A binder to the clan AA aspartic protease of a Bacteroidales bacterium faces a chemically mixed site, where hydrophobic side chains on helices and strands lie beside loops bearing charged and polar groups. Burying the former is generally favorable, whereas stripping water from the latter must be repaid with hydrogen bonds or complementary charge.

The target sequence, possibly one domain of the protein, is: MIVKIPFQIIELESQSYHIVVDGKVDGIKLAFIIDTGASRTIIDKCYAEKLEKLPFGTETPMATGLSAEQIPVELYNISLLKLKDVPFKDVQVLTADLNPINEVYSKITGKKIGGLIGCDFLMKNIKTIDFKGKCLKVSKEK

The starting binder, a nanobody, is: QVQLVETGGGLVQPGGSLRLSCTASGFIFDIYFMTWYRQAPGKQRELVAVIYGSLGITNYTDSVRGRFTISRDNTKNMVYLQMNSLKPEDTAVYYCNVLGGSSWGQGTQVTVSS

Predicted starting complex, target first:
Amino acid sequence: MIVKIPFQIIELESQSYHIVVDGKVDGIKLAFIIDTGASRTIIDKCYAEKLEKLPFGTETPMATGLSAEQIPVELYNISLLKLKDVPFKDVQVLTADLNPINEVYSKITGKKIGGLIGCDFLMKNIKTIDFKGKCLKVSKEK
Amino acid sequence: QVQLVETGGGLVQPGGSLRLSCTASGFIFDIYFMTWYRQAPGKQRELVAVIYGSLGITNYTDSVRGRFTISRDNTKNMVYLQMNSLKPEDTAVYYCNVLGGSSWGQGTQVTVSS
Repeated sequence: MIVKIPFQIIELESQSYHIVVDGKVDGIKLAFIIDTGASRTIIDKCYAEKLEKLPFGTETPMATGLSAEQIPVELYNISLLKLKDVPFKDVQVLTADLNPINEVYSKITGKKIGGLIGCDFLMKNIKTIDFKGKCLKVSKEK
Repeated sequence: QVQLVETGGGLVQPGGSLRLSCTASGFIFDIYFMTWYRQAPGKQRELVAVIYGSLGITNYTDSVRGRFTISRDNTKNMVYLQMNSLKPEDTAVYYCNVLGGSSWGQGTQVTVSS
């Protein structure tokens, strides 16, 4: 079964188009940018307070390229991530301060961005990005 | 480990231009906010510009908005700062980093004087 997750296309500057999906992290509403150019999914660190923190930098330093002492990046588990009403369980995310993005985004669009969905999530969970239909397509079984 | 190398500084007259370059290695470049900071003599290091990933989302401190442009090339792990209409108050050592990073390069000196 194919489930459709509708998204918005937002133009930030001339021909600078971003895909945005409203969603929830453990019941808290936020918006996500879909970023096919990013290898990892990120959530604003302000949403991470109640999330399960995971070990980071202990196994694959080259994959992260960083120690915790040099860059303020932490890994968390989201028990339930929703994109629109479509649930995804146990989504691993890195954290970052998204205030610099939001200073621009809020002034132009009125939206506050709470996360950036990268290729780690997209490759695992998303079948199709349909630009004409303005939706993500997900295969759901059972 | 993280390594950051800044180049392209120099002496320039008011109204002139410079392009700074930053080579970054030792991390997952495409997911980080890359930044330029500057530190004038006797002052604290201050944020100048920030750019996120491949999306090209940028922000600037007000004193440089419209004059400076941050950009990046993910295939080369490079960050750039194009500085136009330079003013004497832009004189500083310029550093690149990841946002919130504690590992610093040596920086590159920019001097704007007549």

All structures and binding effects described here are computed rather than measured. Each trial modifies, and is compared with, the template, meaning the best design so far. Numbering is sequential along each chain rather than by an antibody scheme, and residues belong to the binder unless assigned to the target.

In trial 1, p.Gly53Ser and p.Asn59Leu in CDR2, with p.Leu99Ile in CDR3, are predicted to favor binding. Where glycine had no stable contact, Ser53 hydrogen-bonds to target Asp35. Position 59 trades hydrogen bonds with target Pro100 and Glu103 for packing against the target's helical Ile101 and Tyr105, and position 99 moves from target Pro100 to Ile101. The binder shifts, bringing Phe33 onto target Ile42 and Leu116 while Asp30 and Ser54 lose their hydrogen bonds. Greater hydrophobic burial may explain the gain, although no substitution is isolated. All three are carried forward.

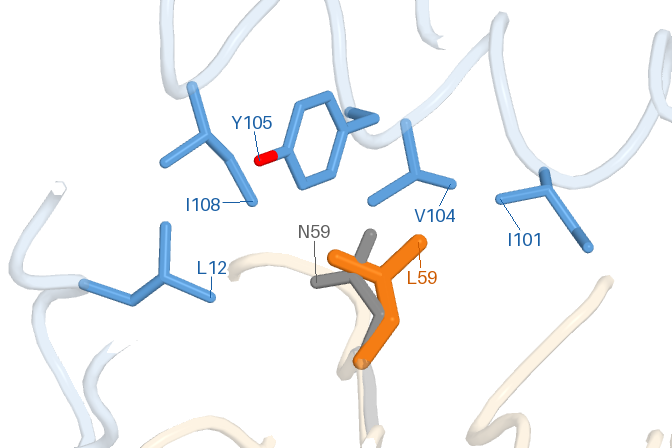
p.Asn59Leu near target Ile101, Val104 and Tyr105, with the old binder laid onto the new pose, the old side chain gray, the new one orange and target residues blue. Only one of the repeated predictions is pictured each time, with dashes for its possible hydrogen bonds; the text follows the consensus of the predictions, so the two can differ.

Trial 2 assesses the CDR3 variant p.Val98Met with p.Gly100Thr, whose modelled binding is weaker than the template's. Val98 rests on target Ile71, whereas the longer methionine meets target Pro72 instead. Thr100, like the glycine, only grazes the target, and Phe33 loses target Ile42. The template is retained, as after every predicted loss.

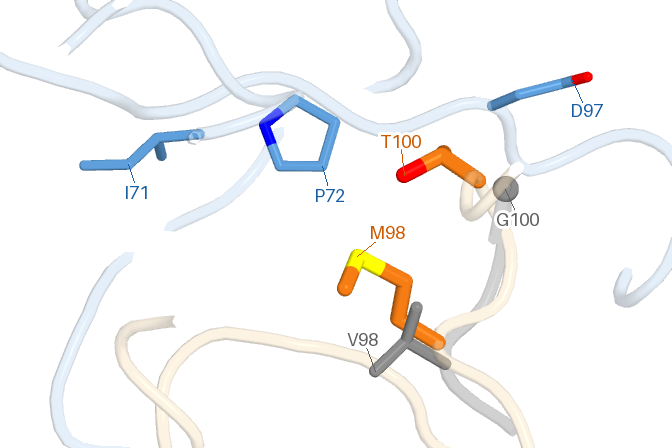
p.Val98Met and p.Gly100Thr beside target Ile71, Pro72 and Asp97.

With p.Phe33Tyr in CDR1 and p.Leu59Arg in place, in trial 3, the target is expected to be engaged far worse. In the template, Phe33 lies among target Ile42, Ala96, Leu98, Ile101 and Leu116, and Leu59 covers the helix. The variant cannot be placed reliably. A hydroxyl or a charge could each be costly on such nonpolar surfaces.

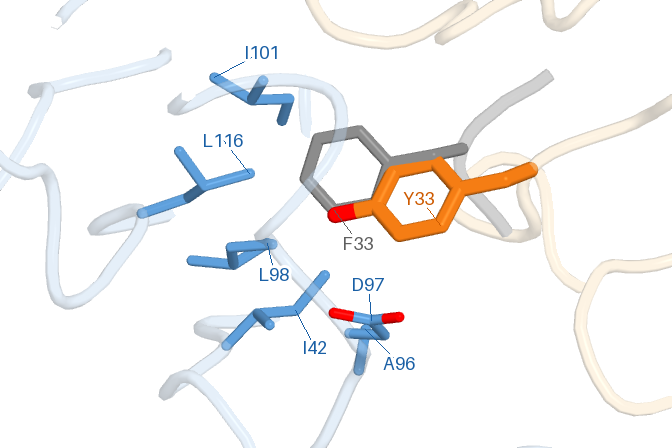
p.Phe33Tyr among target Ile42, Ala96, Leu98, Ile101 and Leu116.

The trial 4 variant, p.Ile99Phe with p.Gly100Pro, is computed to be affinity-lowering. Position 99 leaves target Ile101 for Ala96, and Pro100 finds no lasting partner. The binder moves, separating Ile31 from target Phe56 and Leu94, and Tyr32 from target Ile71. A bulkier, stiffer CDR3 may thus unseat CDR1.

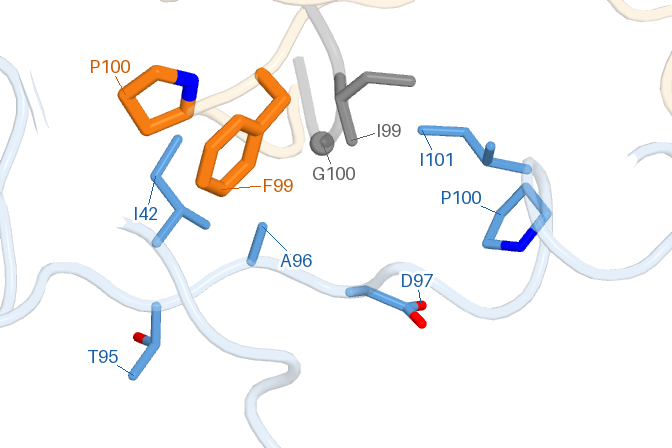
p.Ile99Phe and p.Gly100Pro near target Ala96, Pro100 and Ile101.

In trial 5, p.Ile57Gln in CDR2 is predicted to weaken binding. Ile57 lies across the target's strand residues His18, Ile33 and Leu116, of which glutamine keeps only the histidine. The pose changes and the same CDR1 contacts disappear, suggesting that an amide is a poor replacement for hydrocarbon here.

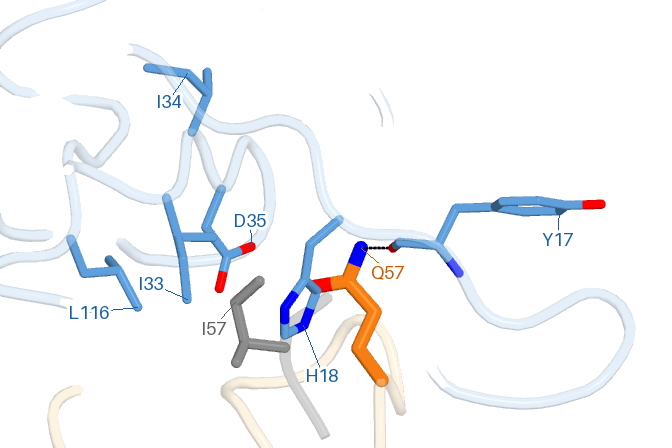
p.Ile57Gln beside target His18, Ile33 and Leu116.

The CDR1 substitution p.Phe27Gly, in trial 6, disfavors binding in the model. The phenyl ring rests against target Ile71, which glycine hardly reaches. As the binder resettles, Tyr32 also leaves that residue, for target Ala38 and Ile42. The ring probably helps hold CDR1 against this target loop.

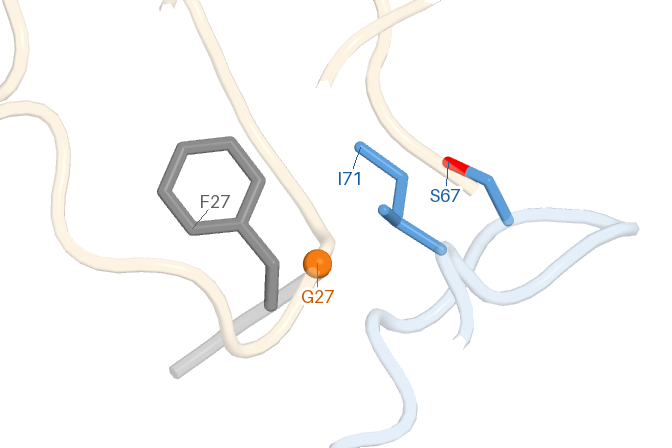
p.Phe27Gly near target Ser67 and Ile71.

Trial 7 examines p.Val50Ser in CDR2 with p.Ser102Tyr in CDR3, and predicted binding is weaker than the template's. Ser50 largely gives up valine's contact with target Ile101, while Tyr102 merely brushes target Glu69 and Gln70, little more than serine did. The lost nonpolar packing seems to go uncompensated.

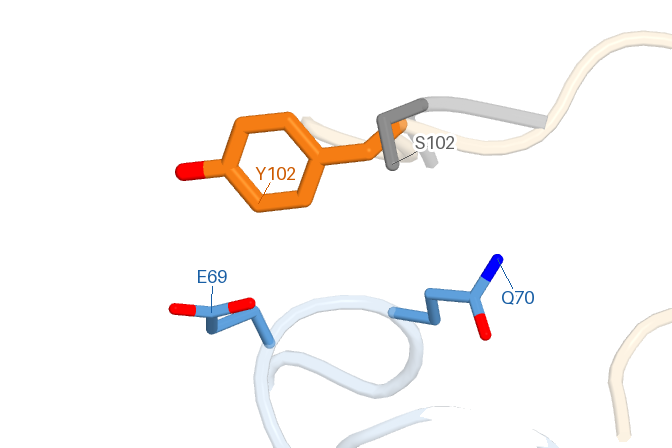
p.Ser102Tyr beside target Glu69 and Gln70.

With p.Tyr52Ser, p.Gly56Ala and p.Ile57Val in CDR2, the trial 8 variant is modelled to engage the target less well. Tyr52 covers target Ala38, Ile42 and Leu116 and hydrogen-bonds to the backbone of target Arg40. Ser52 instead bonds to target Asp35, as does Ser54, while Ser53 loses that bond. Val57 no longer reaches target Leu116, and Ala56 remains marginal. The new polar contacts apparently fail to repay the lost packing.

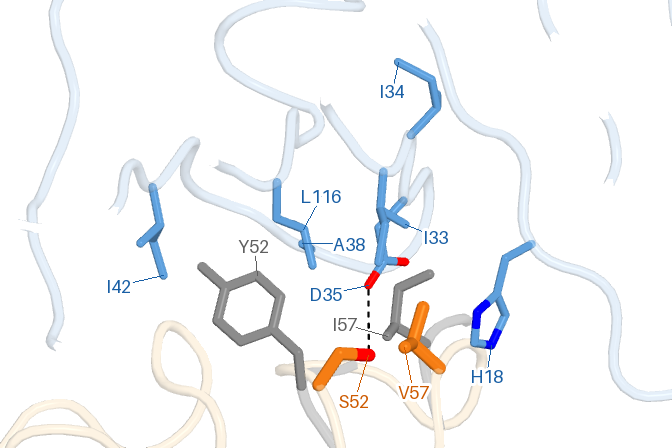
p.Tyr52Ser and p.Ile57Val near target His18, Asp35, Ile42 and Leu116.

In trial 9, p.Tyr32Trp with p.Phe33Tyr is predicted to be strongly affinity-lowering. The template's Tyr32 lies on target Ile71 and Val73, and Phe33 on the hydrophobic patch, but the variant has no dependable pose. Tyr33 now features in two large losses, which casts suspicion on its hydroxyl, although a second substitution accompanies it each time.

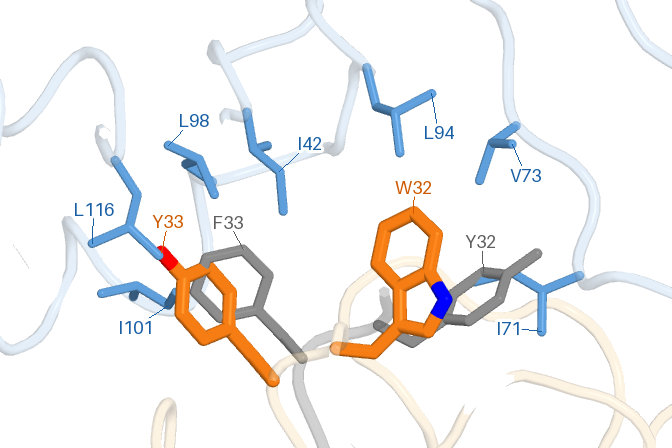
p.Tyr32Trp and p.Phe33Tyr among target Ile42, Ile71, Val73 and Ile101.

In trial 10, p.Ile31Arg in CDR1 and p.Ser103Arg in CDR3 are computed to weaken binding. Ile31 contacts target Phe56 and Leu94, whereas Arg31 lies against target Arg40, where the like charges probably repel. Arg103 loses even serine's faint contact with target Gln70.

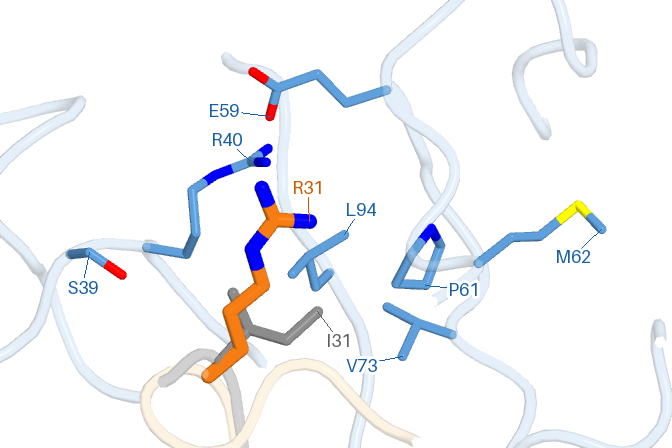
p.Ile31Arg near target Arg40, Val73 and Leu94.

Within CDR1, p.Asp30Gly in trial 11 is predicted to disfavor binding greatly. Asp30 only skims target Ser39, and the variant's placement is uncertain, so the contacts do not explain the loss. Glycine may make the loop too flexible.

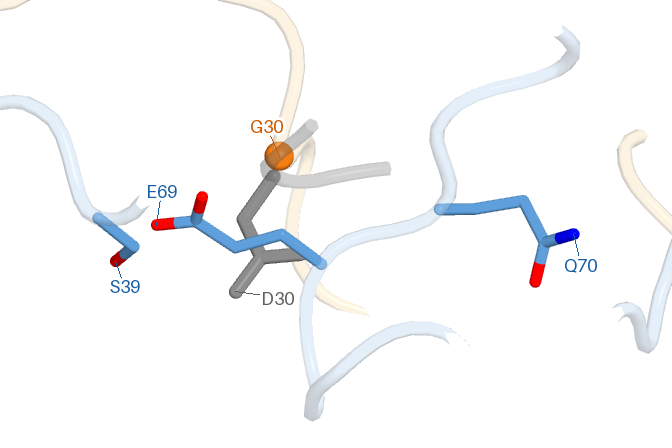
p.Asp30Gly near target Ser39, Glu69 and Gln70.

Trial 12 concerns p.Ile57Arg, whose computed binding is weaker than the template's. Isoleucine's packing on target His18, Ile33 and Leu116 gives way to no credible arrangement. Together with the glutamine result, this suggests that the position prefers a nonpolar side chain.

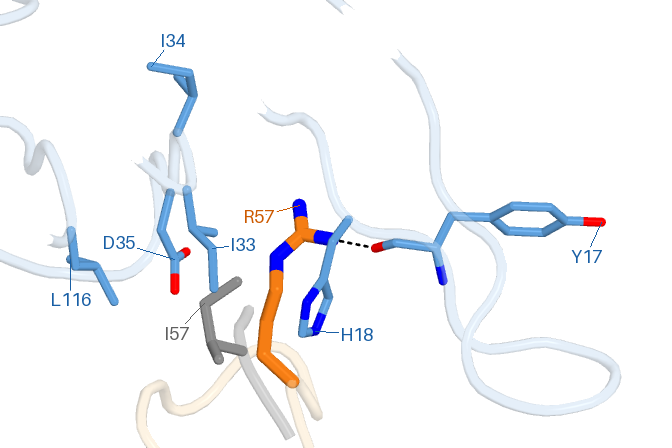
p.Ile57Arg beside target His18, Ile33 and Leu116.

With p.Leu55Gln in CDR2 and p.Gly101Tyr in CDR3, in trial 13, the target is expected to be engaged better. Neither residue at position 55 makes a persistent contact, but Tyr101 packs against target Gln70 and Ile71, which glycine scarcely reaches. The ring is the likelier contributor, though it is not tested alone. Both substitutions enter the template.

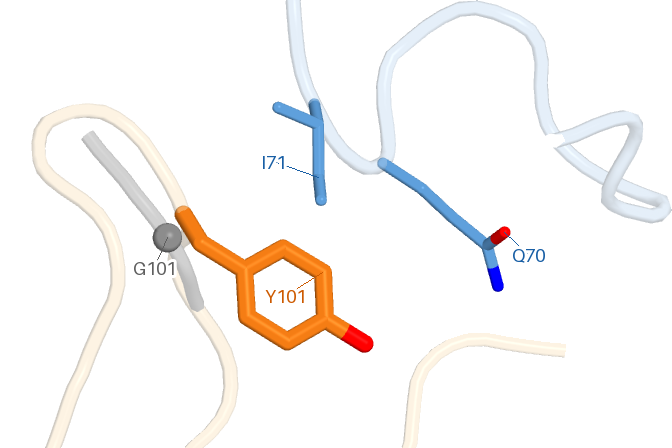
p.Gly101Tyr beside target Gln70 and Ile71.

The trial 14 variant, p.Phe27Asn with p.Tyr32Glu, is modelled as sharply affinity-lowering. Both original rings contact target Ile71, and their polar replacements yield no trustworthy pose. Uncovering this hydrophobic loop residue is a plausible cause.

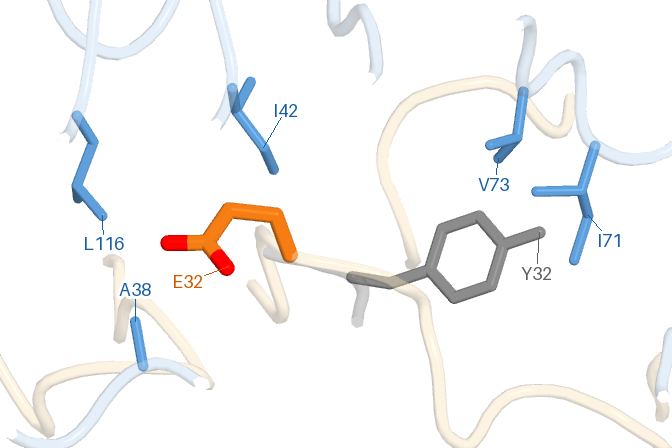
p.Tyr32Glu, with the variant laid onto the earlier design's pose, near target Ile42, Ile71 and Val73.

In trial 15, p.Phe27Leu, p.Tyr32Glu and p.Tyr52Phe are predicted to weaken binding. Positions 27 and 32 leave target Ile71 as the binder shifts: Leu27 grazes target Ala63, while Glu32 settles on target Ala38, Arg40, Ile42 and Leu116. Glu32 also takes a hydrogen bond to the backbone of target Arg40, the former partner of Tyr52, and Phe52 lies on target His18 and Leu116. Ser53 loses target Asp35. The rearranged contacts appear to be worth less than those they replace.

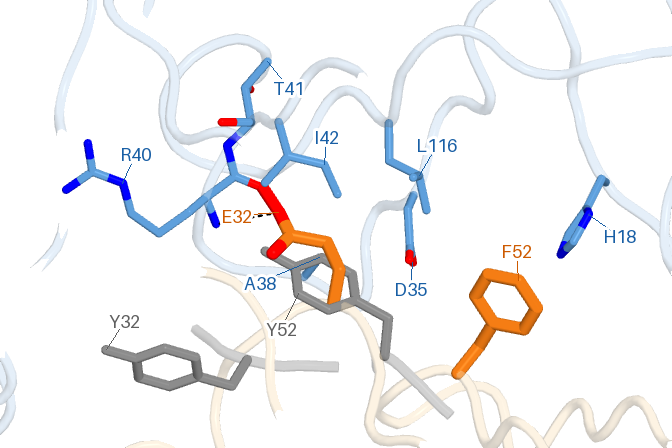
p.Tyr32Glu and p.Tyr52Phe among target His18, Ala38, Arg40, Ile42 and Leu116.

In trial 16, p.Tyr32His favors binding in the model. Like tyrosine, the smaller ring packs against target Ile71 and Val73. Elsewhere, the Gly56 backbone gains a hydrogen bond to target His18, which Ile57 ceases to touch. The local contacts do not explain the gain, which may arise from this adjustment in CDR2. His32 is carried forward.

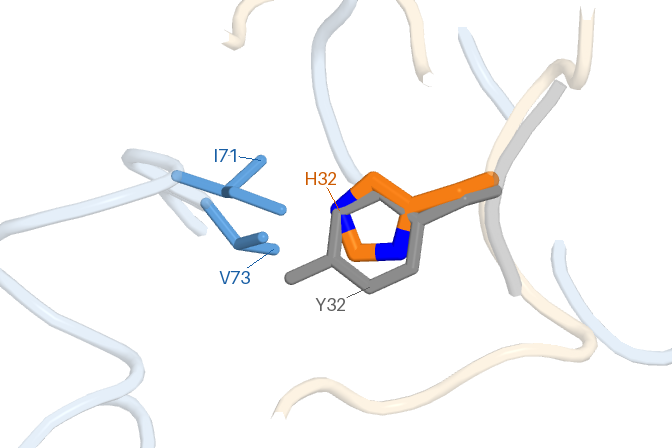
p.Tyr32His beside target Ile71 and Val73.

Trial 17 assesses p.Val50Ile with p.Thr58Ile in CDR2, and predicted binding is stronger than the template's. Ile50 keeps valine's contact with target Ile101, while position 58 makes no stable contact before or after. Gln55 gains target Gly37 and Leu59 gains target Val104, although Phe33 loses target Ile42 and Tyr52 its hydrogen bond. Fuller packing against the helix may be responsible, but the two substitutions are not separated. Both are kept.

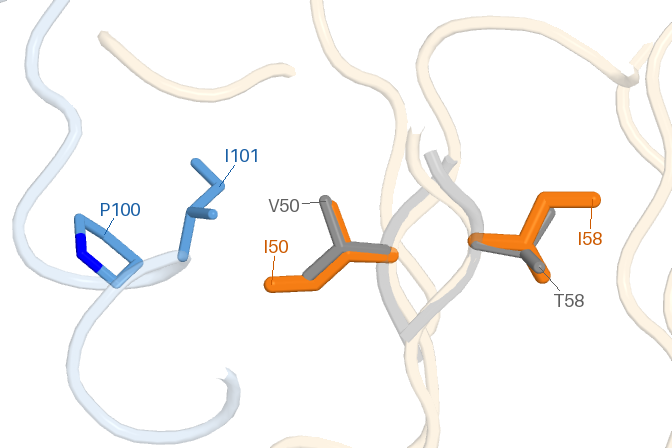
p.Val50Ile and p.Thr58Ile near target Pro100 and Ile101.

The best design therefore carries p.Tyr32His, p.Val50Ile, p.Gly53Ser, p.Leu55Gln, p.Thr58Ile, p.Asn59Leu, p.Leu99Ile and p.Gly101Tyr. It is predicted to bind far better than the starting nanobody, through a confidently modelled interface.

Its sequence is: QVQLVETGGGLVQPGGSLRLSCTASGFIFDIHFMTWYRQAPGKQRELVAIIYSSQGIILYTDSVRGRFTISRDNTKNMVYLQMNSLKPEDTAVYYCNVIGYSSWGQGTQVTVSS

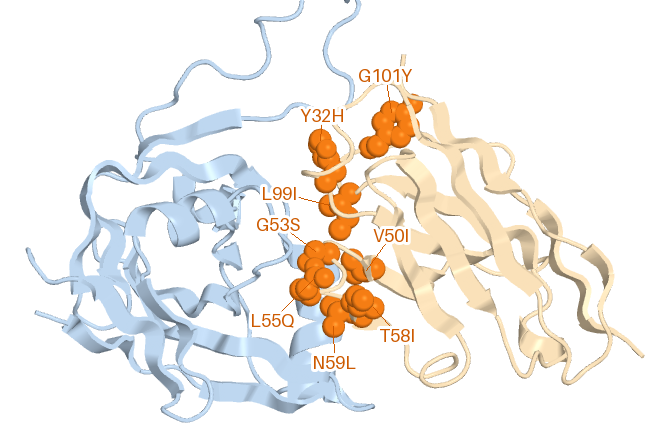
The whole final complex, with the target pale blue, the binder pale orange and side chains that differ from the start as orange spheres.

Against this target, the predictions favor broad hydrophobic coverage with a few well-placed polar contacts. Aromatic Phe33 and Tyr52, with aliphatic Ile57, cover the surface formed by target Ile33, Ile42, Ala96 and Leu116. Branched aliphatic residues at positions 50, 59 and 99 gather around target Ile101, and Ile31 reaches target Phe56 and Leu94. Rings at positions 27, 32 and 101 join Val98 on target Ile71, with histidine preferred to tyrosine at 32. The polar contacts include the small Ser53 with target Asp35, the Gly56 backbone with target His18, and a salt bridge, untested by substitution, from framework Arg65 to target Glu13.

The predictions argue most directly against polar or charged residues at position 57 and glycine at 27 or 30. Less certainly, because the substitutions come in combination, they discourage a hydroxyl on the ring at 33, arginine at 31 or 59, glutamate or tryptophan at 32, serine at 50 or 52, and added bulk at positions 98 to 100.